Minibinder design against a DUF1579 domain-containing protein

The site on this DUF1579 domain-containing protein from Comamonadaceae posed a problem of mixed chemistry. Its strands carried small and aliphatic residues among glutamates, beside a loop bearing arginines. A binder had to cover the nonpolar surface while accommodating charges of both signs.

Target sequence: MKRRVAVLALAIAGPALAQAPCPLLGEITPEMLLGLWQAELPGQWDTSTLQLVKHPEYAGSFRGTLQRGDRSWQVAGEFTDGEFLLEESADGRRIAAAWAGEIVEGSCGREIRGTWTRDGESQGGPFVLRRM

Starting minibinder, 69 residues: QNPKEIFKNFWKYLKEIKELAKEIAKSPEEEHLKKILKTVKELAKKYPELTEDDLENIKQFLKRMVARQ

This is the structural model for those sequences.
């Protein structure tokens, strides 16, 4: 009773005024990042979709595909110590581009931003990932 | 698809490679490239199974990681 309605902002089975519906940045796990993301990459007009699934061998790692228009890229990555890393490849042997970023604070784990860099280039451009 | 083969050796040693990047980053910036190349040569000797593709991937990763530190 006395806590359940009044703590919606403190929103548990009870609270009425509960209010951080988002996990804290430190509570976000790699498993929470699995699934589909819309990707905005520098200099690219086409819709991009990133699919992440659990890596079969390494806890905290993931793999998947990046679809850009009608092209597909293999990816593997991890989320460790608050850092999102992803490596993409056309052939699974050479890295064609790399992603390094962080979860946006206050995004509930649904937005990641950072730098996307083509292999061999010294400068990358910004990427945005948004949970679909 | 067989995604478990993607970057196999790279992922196997990724934890060690990340620690090496942190150590290199403690040096002055002008020394980073020389230390990165030295580190790649040492890994090639330590792990004979690393291919030329693996070593290039490691080199580029170290460059990016050291720059992010």
């Amino acid at each position: 009773m006395k806590r359940r309605v009044a703590v919606l902002a403190l929103a548990i089975a009870g609270p009425a005024l509960a209010q951080a519906p988002c996990p804290l940045l430190g509570e976000i796990t790699p498993e929470m990042l699995l699934g589909l993301w819309q990707a905005e990459l520098p200099g690219q007009w086409d819709t991009s979709t990133l699919q992440l699934v659990k890596h079969p061998e390494y806890a905290g790692s993931f793999r998947g595909t990046l679809q850009r228009g009608d092209r597909s890229w293999q990816v593997a990555g991890e989320f460790t110590d608050g850092e999102f890393l992803l490596e993409e490849s056309a052939d699974g042997r050479r890295i064609a581009a790399a992603w390094a970023g962080e979860i946006v604070e206050g995004s509930c784990g649904r937005e990641i931003r950072g730098t996307w860099t083509r292999d061999g280039e010294s400068q990358g451009g910004p990427f945005v990932l948004r949970r679909m | 698809q067989n995604p478990k083969e993607i970057f196999k050796n790279f992922w196997k040693y990724l934890k060690e490679i990340k620690e090496l990047a942190k150590e290199i980053a403690k040096s002055p910036e002008e020394e980073h490239l020389k230390k990165i190349l030295k580190t790649v040569k040492e890994l090639a000797k330590k792990y004979p199974e690393l291919t030329e593709d693996d070593l290039e991937n490691i080199k580029q990763f170290l460059k990016r990681m050291v720059a992010r530190q």

Binding was never measured; all structures and outcomes here were computed.

In the starting model, binder Phe7 and Asn57 held the target loop from Gly92 to Ile95. The binder's first helix laid Trp11 across target Ala76 and Gly77, and its third helix supplied Phe61 and several charged side chains. Each round mutated the current lead, meaning the best design so far.

Round 1. For Phe7Lys/Asn57Trp, binding was expected to be far weaker than for the starting design, which remained the current lead. Binder Phe7 had rested against target Glu87, Ser89 and the Gly92 loop, while binder Asn57 hydrogen-bonded to the backbone of target Arg93 and Ile95. The variant could not be placed reliably, and either mutation could have been responsible.

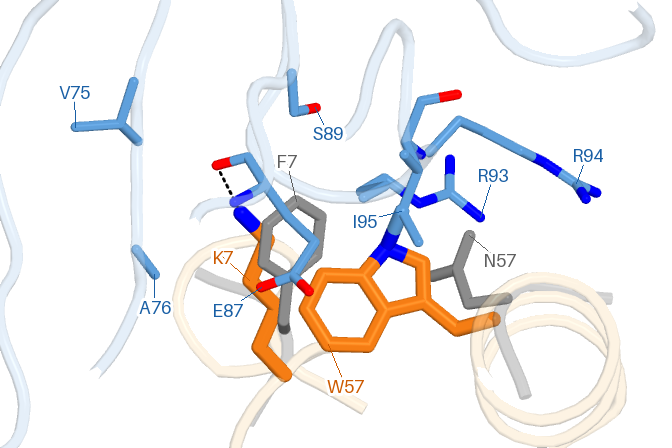
Phe7Lys/Asn57Trp, with old side chains gray, new ones orange, and target residues, including Glu87, Arg93 and Ile95, blue. The close-ups each come from a single predicted structure, whose polar contacts are dashed; the discussion ignores those that don't recur across predictions.

Round 2. The takeaway for Trp11Phe/Phe61Tyr was that predicted binding deteriorated, and the pair was dropped. The smaller ring at binder position 11 kept target Ala76 and Gly77 but lost Tyr58 and Glu78. Binder Tyr61 only grazed target Leu85 and Glu87, whereas phenylalanine had packed against Leu85. Poorer packing at either position was a plausible cause.

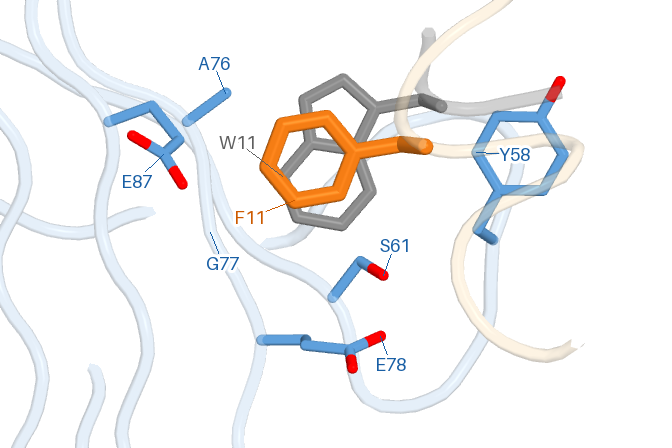
Trp11Phe beside target Tyr58, Ala76, Gly77 and Glu78.

Round 3. With Trp11Val/Arg64Phe, binding was expected to decrease sharply relative to the current lead. Binder Val11 reached only target Tyr58. Binder Phe64 exchanged a salt bridge to target Glu87 for packing against Ala98, Trp99, Ala100 and Thr117. The added nonpolar contact apparently did not offset the losses.

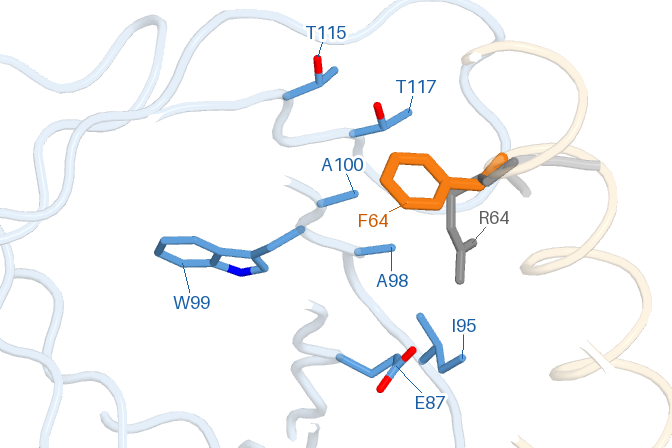
Arg64Phe near target Glu87, Ala98, Trp99 and Ala100.

Round 4. Once Phe61Lys/Arg68Asn was introduced, the binder was predicted to hold the target much more loosely. Binder Lys61 left target Leu85 for a salt bridge with Glu87, while binder Asn68 gave up the arginine's bridge to target Glu83 and its contact with Ala100. Binder Phe7 also lost its backbone hydrogen bond to target Gly92, suggesting a disturbance beyond the third helix.

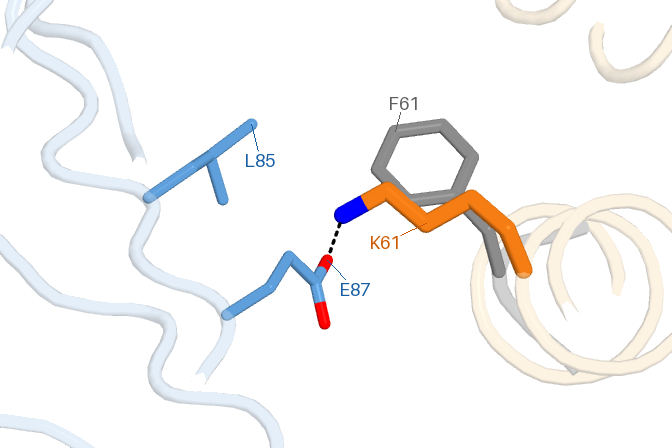
Phe61Lys with target Leu85 and Glu87.

Round 5. Following Pro3Gln/Trp11Val, modelled binding was reduced. In the binder's opening loop, Gln3 reached target Arg63, where proline had made no stable contact. Binder Val11 again touched only target Tyr58, so a short, branched side chain seemed unable to cover the strand at Ala76 and Gly77.

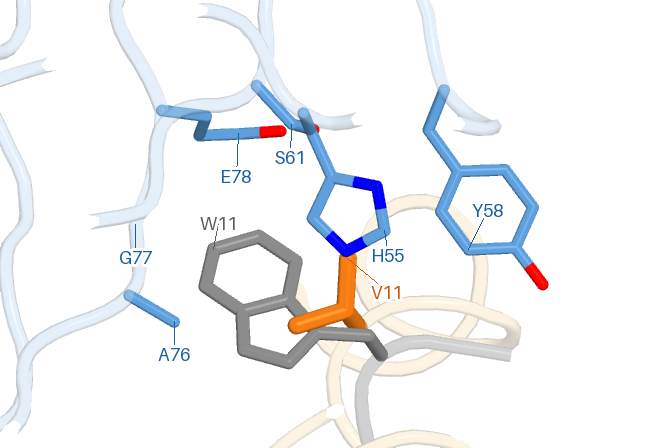
Trp11Val near target Tyr58, Ala76 and Gly77.

Round 6. Phe7Asn/Leu14Tyr was annotated as probably a far worse binder, according to the prediction. No dependable arrangement emerged, so it was unclear whether binder Tyr14 could keep the leucine's contact with target Glu78. Replacing the well-packed Phe7 ring of the binder with a small polar amide was a likely cost, though not an isolated one.

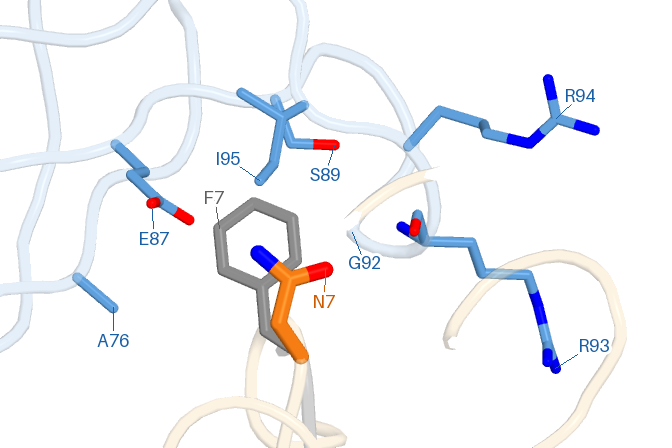
Phe7Asn among target Glu87, Ser89, Gly92 and Ile95.

Round 7. For Pro3Tyr/Ile6Lys, expected binding was much weaker than the current lead's. Binder Tyr3 picked up target Gln74, but binder Lys6 lost the isoleucine's packing against target Gln74 and Val75, keeping only Gly92. Neighbouring binder Phe7 lost target Glu87 and its hydrogen bond to Gly92, which suggested that the opening loop had shifted unfavorably.

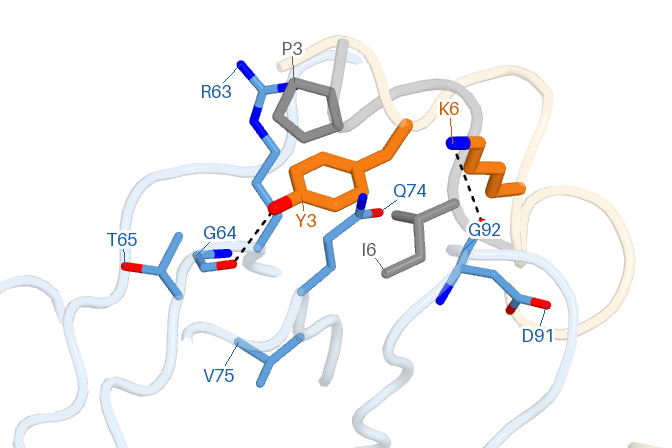
Pro3Tyr/Ile6Lys beside target Gln74, Val75 and Gly92.

Round 8. The takeaway for Ile6Pro/Trp11Met was improved predicted binding, and this variant became the current lead. Binder Pro6 kept target Gln74 and Gly92, while binder Met11 spanned target Tyr58, Ala76 and Gly77 without touching Glu78. Binder Pro3, Lys12 and Lys18 gained packing against target Arg93, Tyr58 and Leu85, respectively. Proline may have stiffened the loop, and flexible methionine may have fitted the flat strand surface, but their contributions could not be separated.

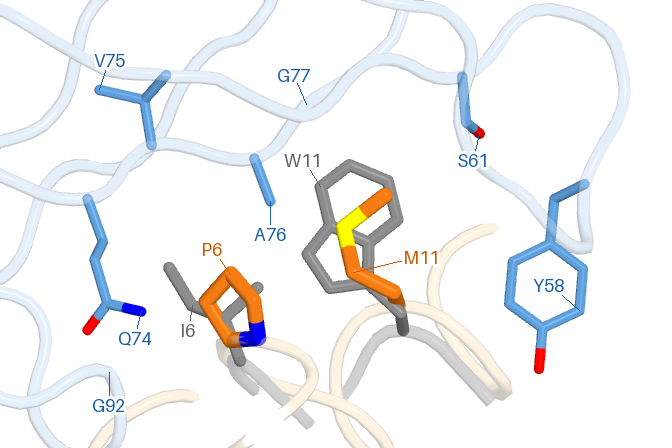
Ile6Pro/Trp11Met with target Tyr58, Gln74, Ala76, Gly77 and Gly92.

Round 9. With Phe10Asp/Asn57Asp, binding was expected to fall far below the current lead's, and the model found no convincing placement. Binder Phe10 had packed against target Glu87 and Ile95, a poor setting for a carboxylate. Aspartate at binder position 57 also lacked the amide that could donate a hydrogen bond to the target backbone. Either might have mattered.

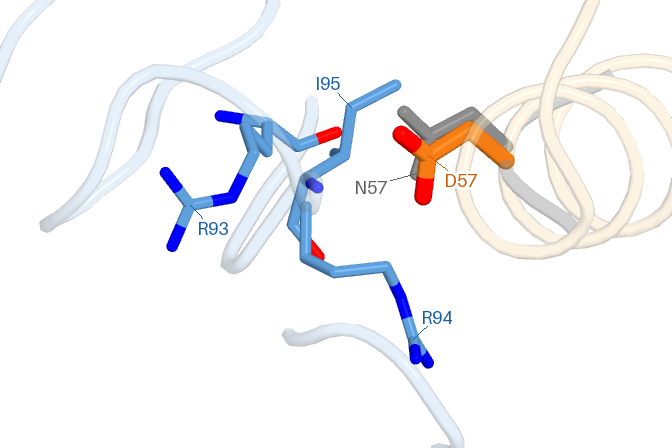
Asn57Asp, laid onto the earlier design's pose, beside target Arg93, Arg94 and Ile95.

Round 10. Once Gln1Trp/Asn57Tyr was introduced, the predicted hold on the target became far looser, with no trustworthy binding geometry. Binder Gln1 had merely brushed target Arg93. Losing the backbone hydrogen bonds made by binder Asn57 therefore seemed the likelier cause, although the bulky tryptophan could not be excluded.

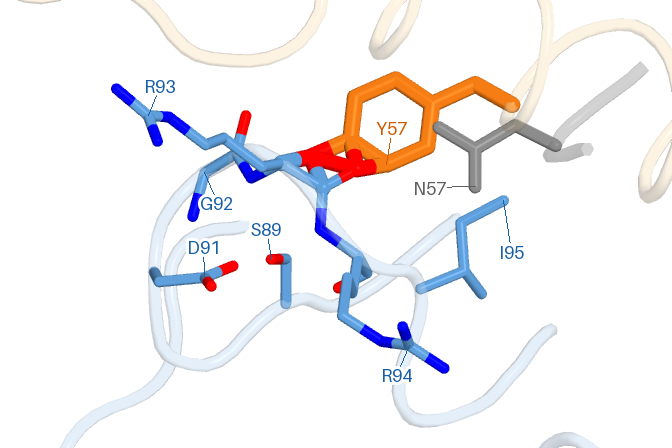
Asn57Tyr near target Gly92, Arg93, Arg94 and Ile95.

Round 11. Following Phe7Trp/Lys18Ile, computed binding was greatly reduced, and the binder's position became uncertain. Binder Lys18 had formed a salt bridge with target Glu78 and a hydrogen bond with Thr80, neither of which isoleucine could supply. The larger indole at binder position 7 may also have fitted poorly.

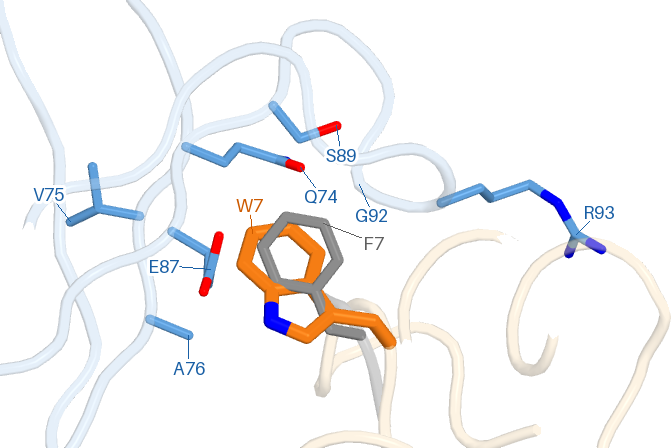
Phe7Trp among target Ala76, Glu87, Ser89 and Gly92.

Round 12. Phe7Trp/Met11Ile was noted as another probable large loss in predicted binding. Binder Trp7 packed broadly against the target strands, but the backbone hydrogen bond to target Gly92 disappeared, and binder Phe10 came off target Ile95. Binder Ile11 touched the same residues as methionine had, which pointed tentatively to the tryptophan.

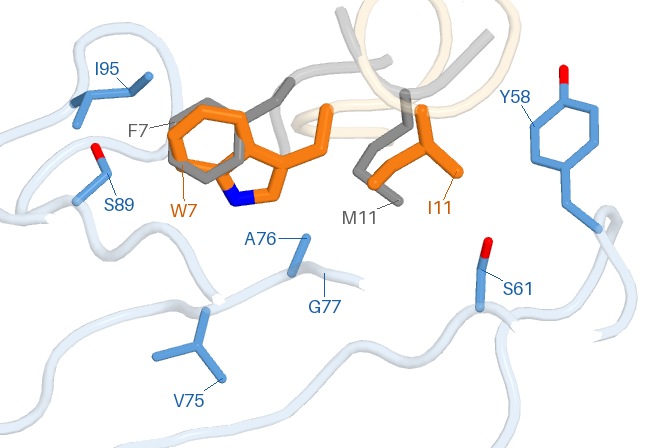
Phe7Trp/Met11Ile with target Tyr58, Val75, Ala76, Ser89 and Ile95.

Round 13. For Glu5His/Met65Gln, binding was expected to be stronger than the current lead's, and both mutations were carried forward. Binder Glu5 had sat near the like-charged target Glu57, whereas histidine packed against target Pro56 and hydrogen-bonded to Arg63. In the third helix, binder Gln65 turned a glancing contact into a hydrogen bond with target Glu83. Relief of repulsion and the new polar contacts could each have helped.

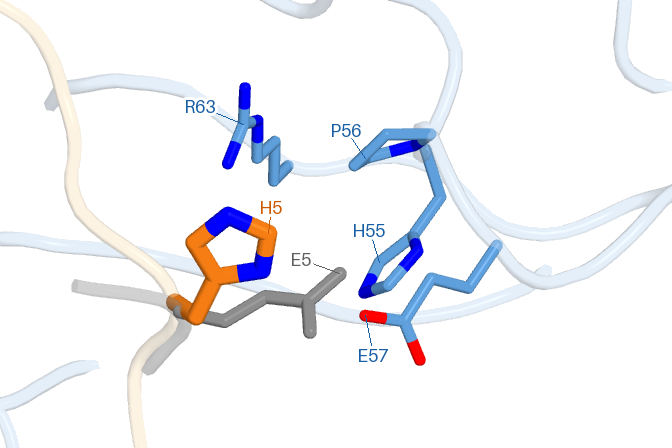
Glu5His beside target Pro56, Glu57 and Arg63.

Round 14. The takeaway for Phe7Ala/Asn57Met was a severe deterioration in predicted binding. No credible complex was obtained. Alanine removed the binder's ring and methionine its hydrogen-bonding amide, so, as in round 1, the grip around target Ile95 was probably undermined.

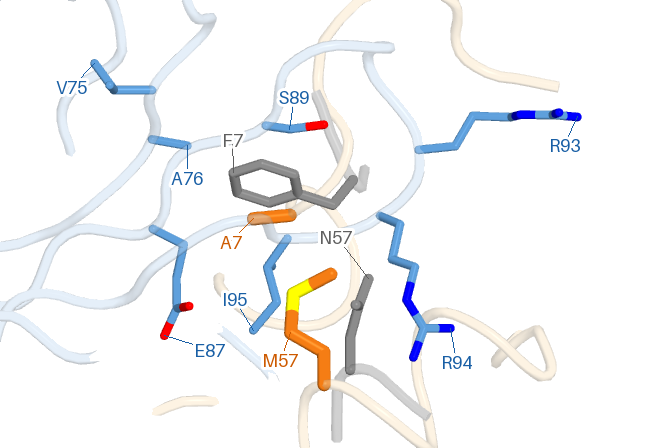
Phe7Ala/Asn57Met near target Glu87, Ser89, Arg93 and Ile95.

Round 15. With Arg64Tyr/Gln65Tyr, binding was expected to stay about level, and the current lead was retained. Binder Tyr64 lost the salt bridge to target Glu87 but hydrogen-bonded to the backbone of Ala100 and Thr115. Binder Tyr65 kept the bond to target Glu83 and packed against Leu85, while binder His5 lost its bond to target Arg63. Gains and losses appeared to cancel.

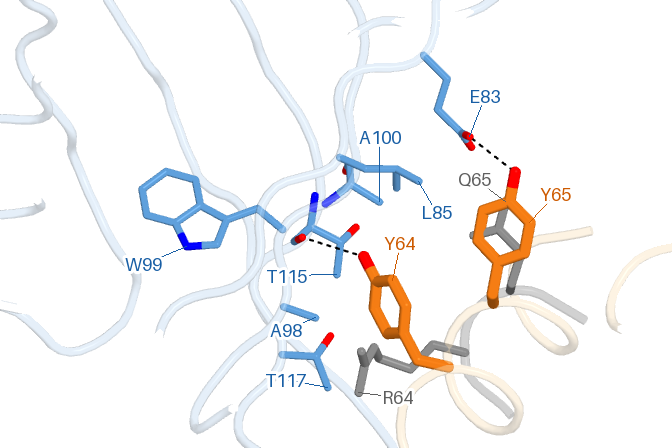
Arg64Tyr/Gln65Tyr with target Glu83, Leu85, Ala100 and Thr115.

Round 16. Once Met11Phe/Ser27Gly was introduced, the binder was predicted to bind far more loosely. Binder Phe11 missed target Tyr58, as in round 2, and binder Lys4 and Pro6 came away from target Gln74. Binder position 27 made no lasting contact before or after, although glycine might have loosened its loop. The contacts did not fully explain so large a drop.

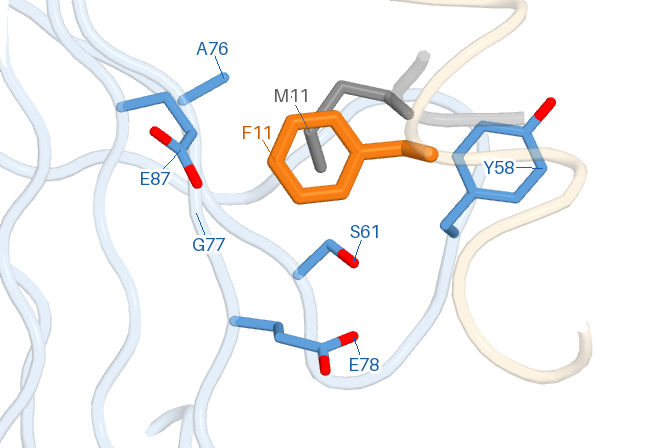
Met11Phe beside target Tyr58, Ala76 and Gly77.

Round 17. Following Leu14Lys/Leu37Glu, modelled binding was enhanced, and the variant became the current lead. Binder Lys14 kept the packing against target Glu78 and added salt bridges to Glu78 and Glu87. Meanwhile, binder Arg64 lost its bridge to target Glu87, and binder Lys18 lost target Glu83 and Leu85. Binder Glu37, in the second helix, made no stable target contact, so charge pairing by Lys14 was the likelier explanation, though it was not tested alone.

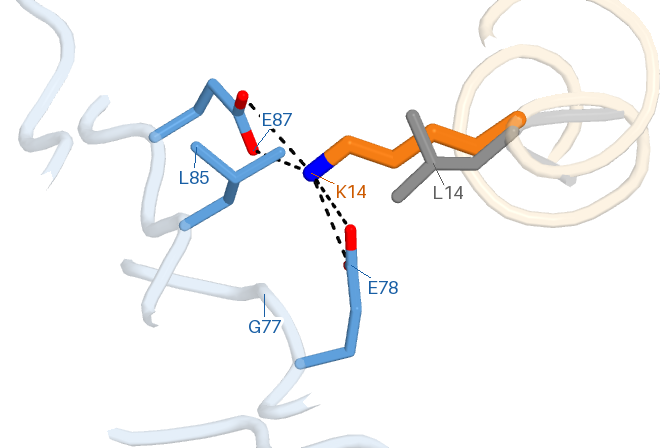
Leu14Lys with target Gly77, Glu78, Leu85 and Glu87.

The best design overall carried Glu5His/Ile6Pro/Trp11Met/Leu14Lys/Leu37Glu/Met65Gln. It was predicted to bind far better than the start, with a confidently modelled interface.

Final sequence: QNPKHPFKNFMKYKKEIKELAKEIAKSPEEEHLKKIEKTVKELAKKYPELTEDDLENIKQFLKRQVARQ

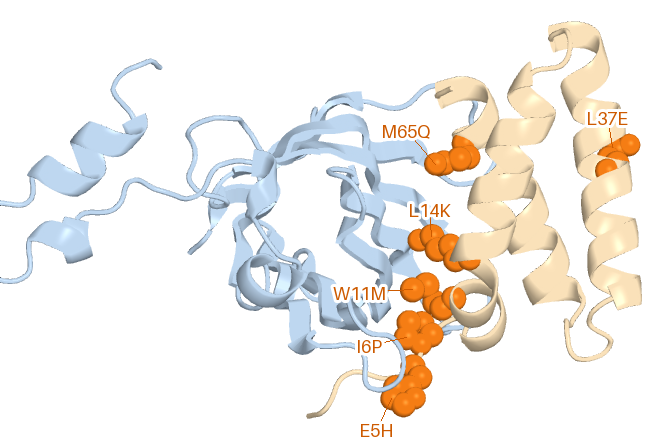
The final complex, with the target pale blue, the binder pale orange and side chains that differ from the start as orange spheres.

For this target, the predictions favored a binder that surrounded target Ile95 with Phe7, Phe10 and Asn57, combining aromatic packing with hydrogen bonds to the target loop's backbone. They favored flexible, nonpolar methionine at binder position 11 over target Ala76 and Gly77, and histidine and proline at binder positions 5 and 6. The target's glutamates were best met by positive or hydrogen-bonding side chains, namely binder Lys14, Lys18, Gln65 and Arg68, while binder Phe61 covered target Leu85. Binder positions 64 and 65 also tolerated a pair of tyrosines.

The predictions disfavored every variant that replaced binder Phe7 or Asn57, those with valine or phenylalanine at position 11, and those that broke the backbone bond to target Gly92. An acidic side chain near target Glu57 also looked worth avoiding. Because all mutations came in pairs, these preferences for individual positions remained inferences.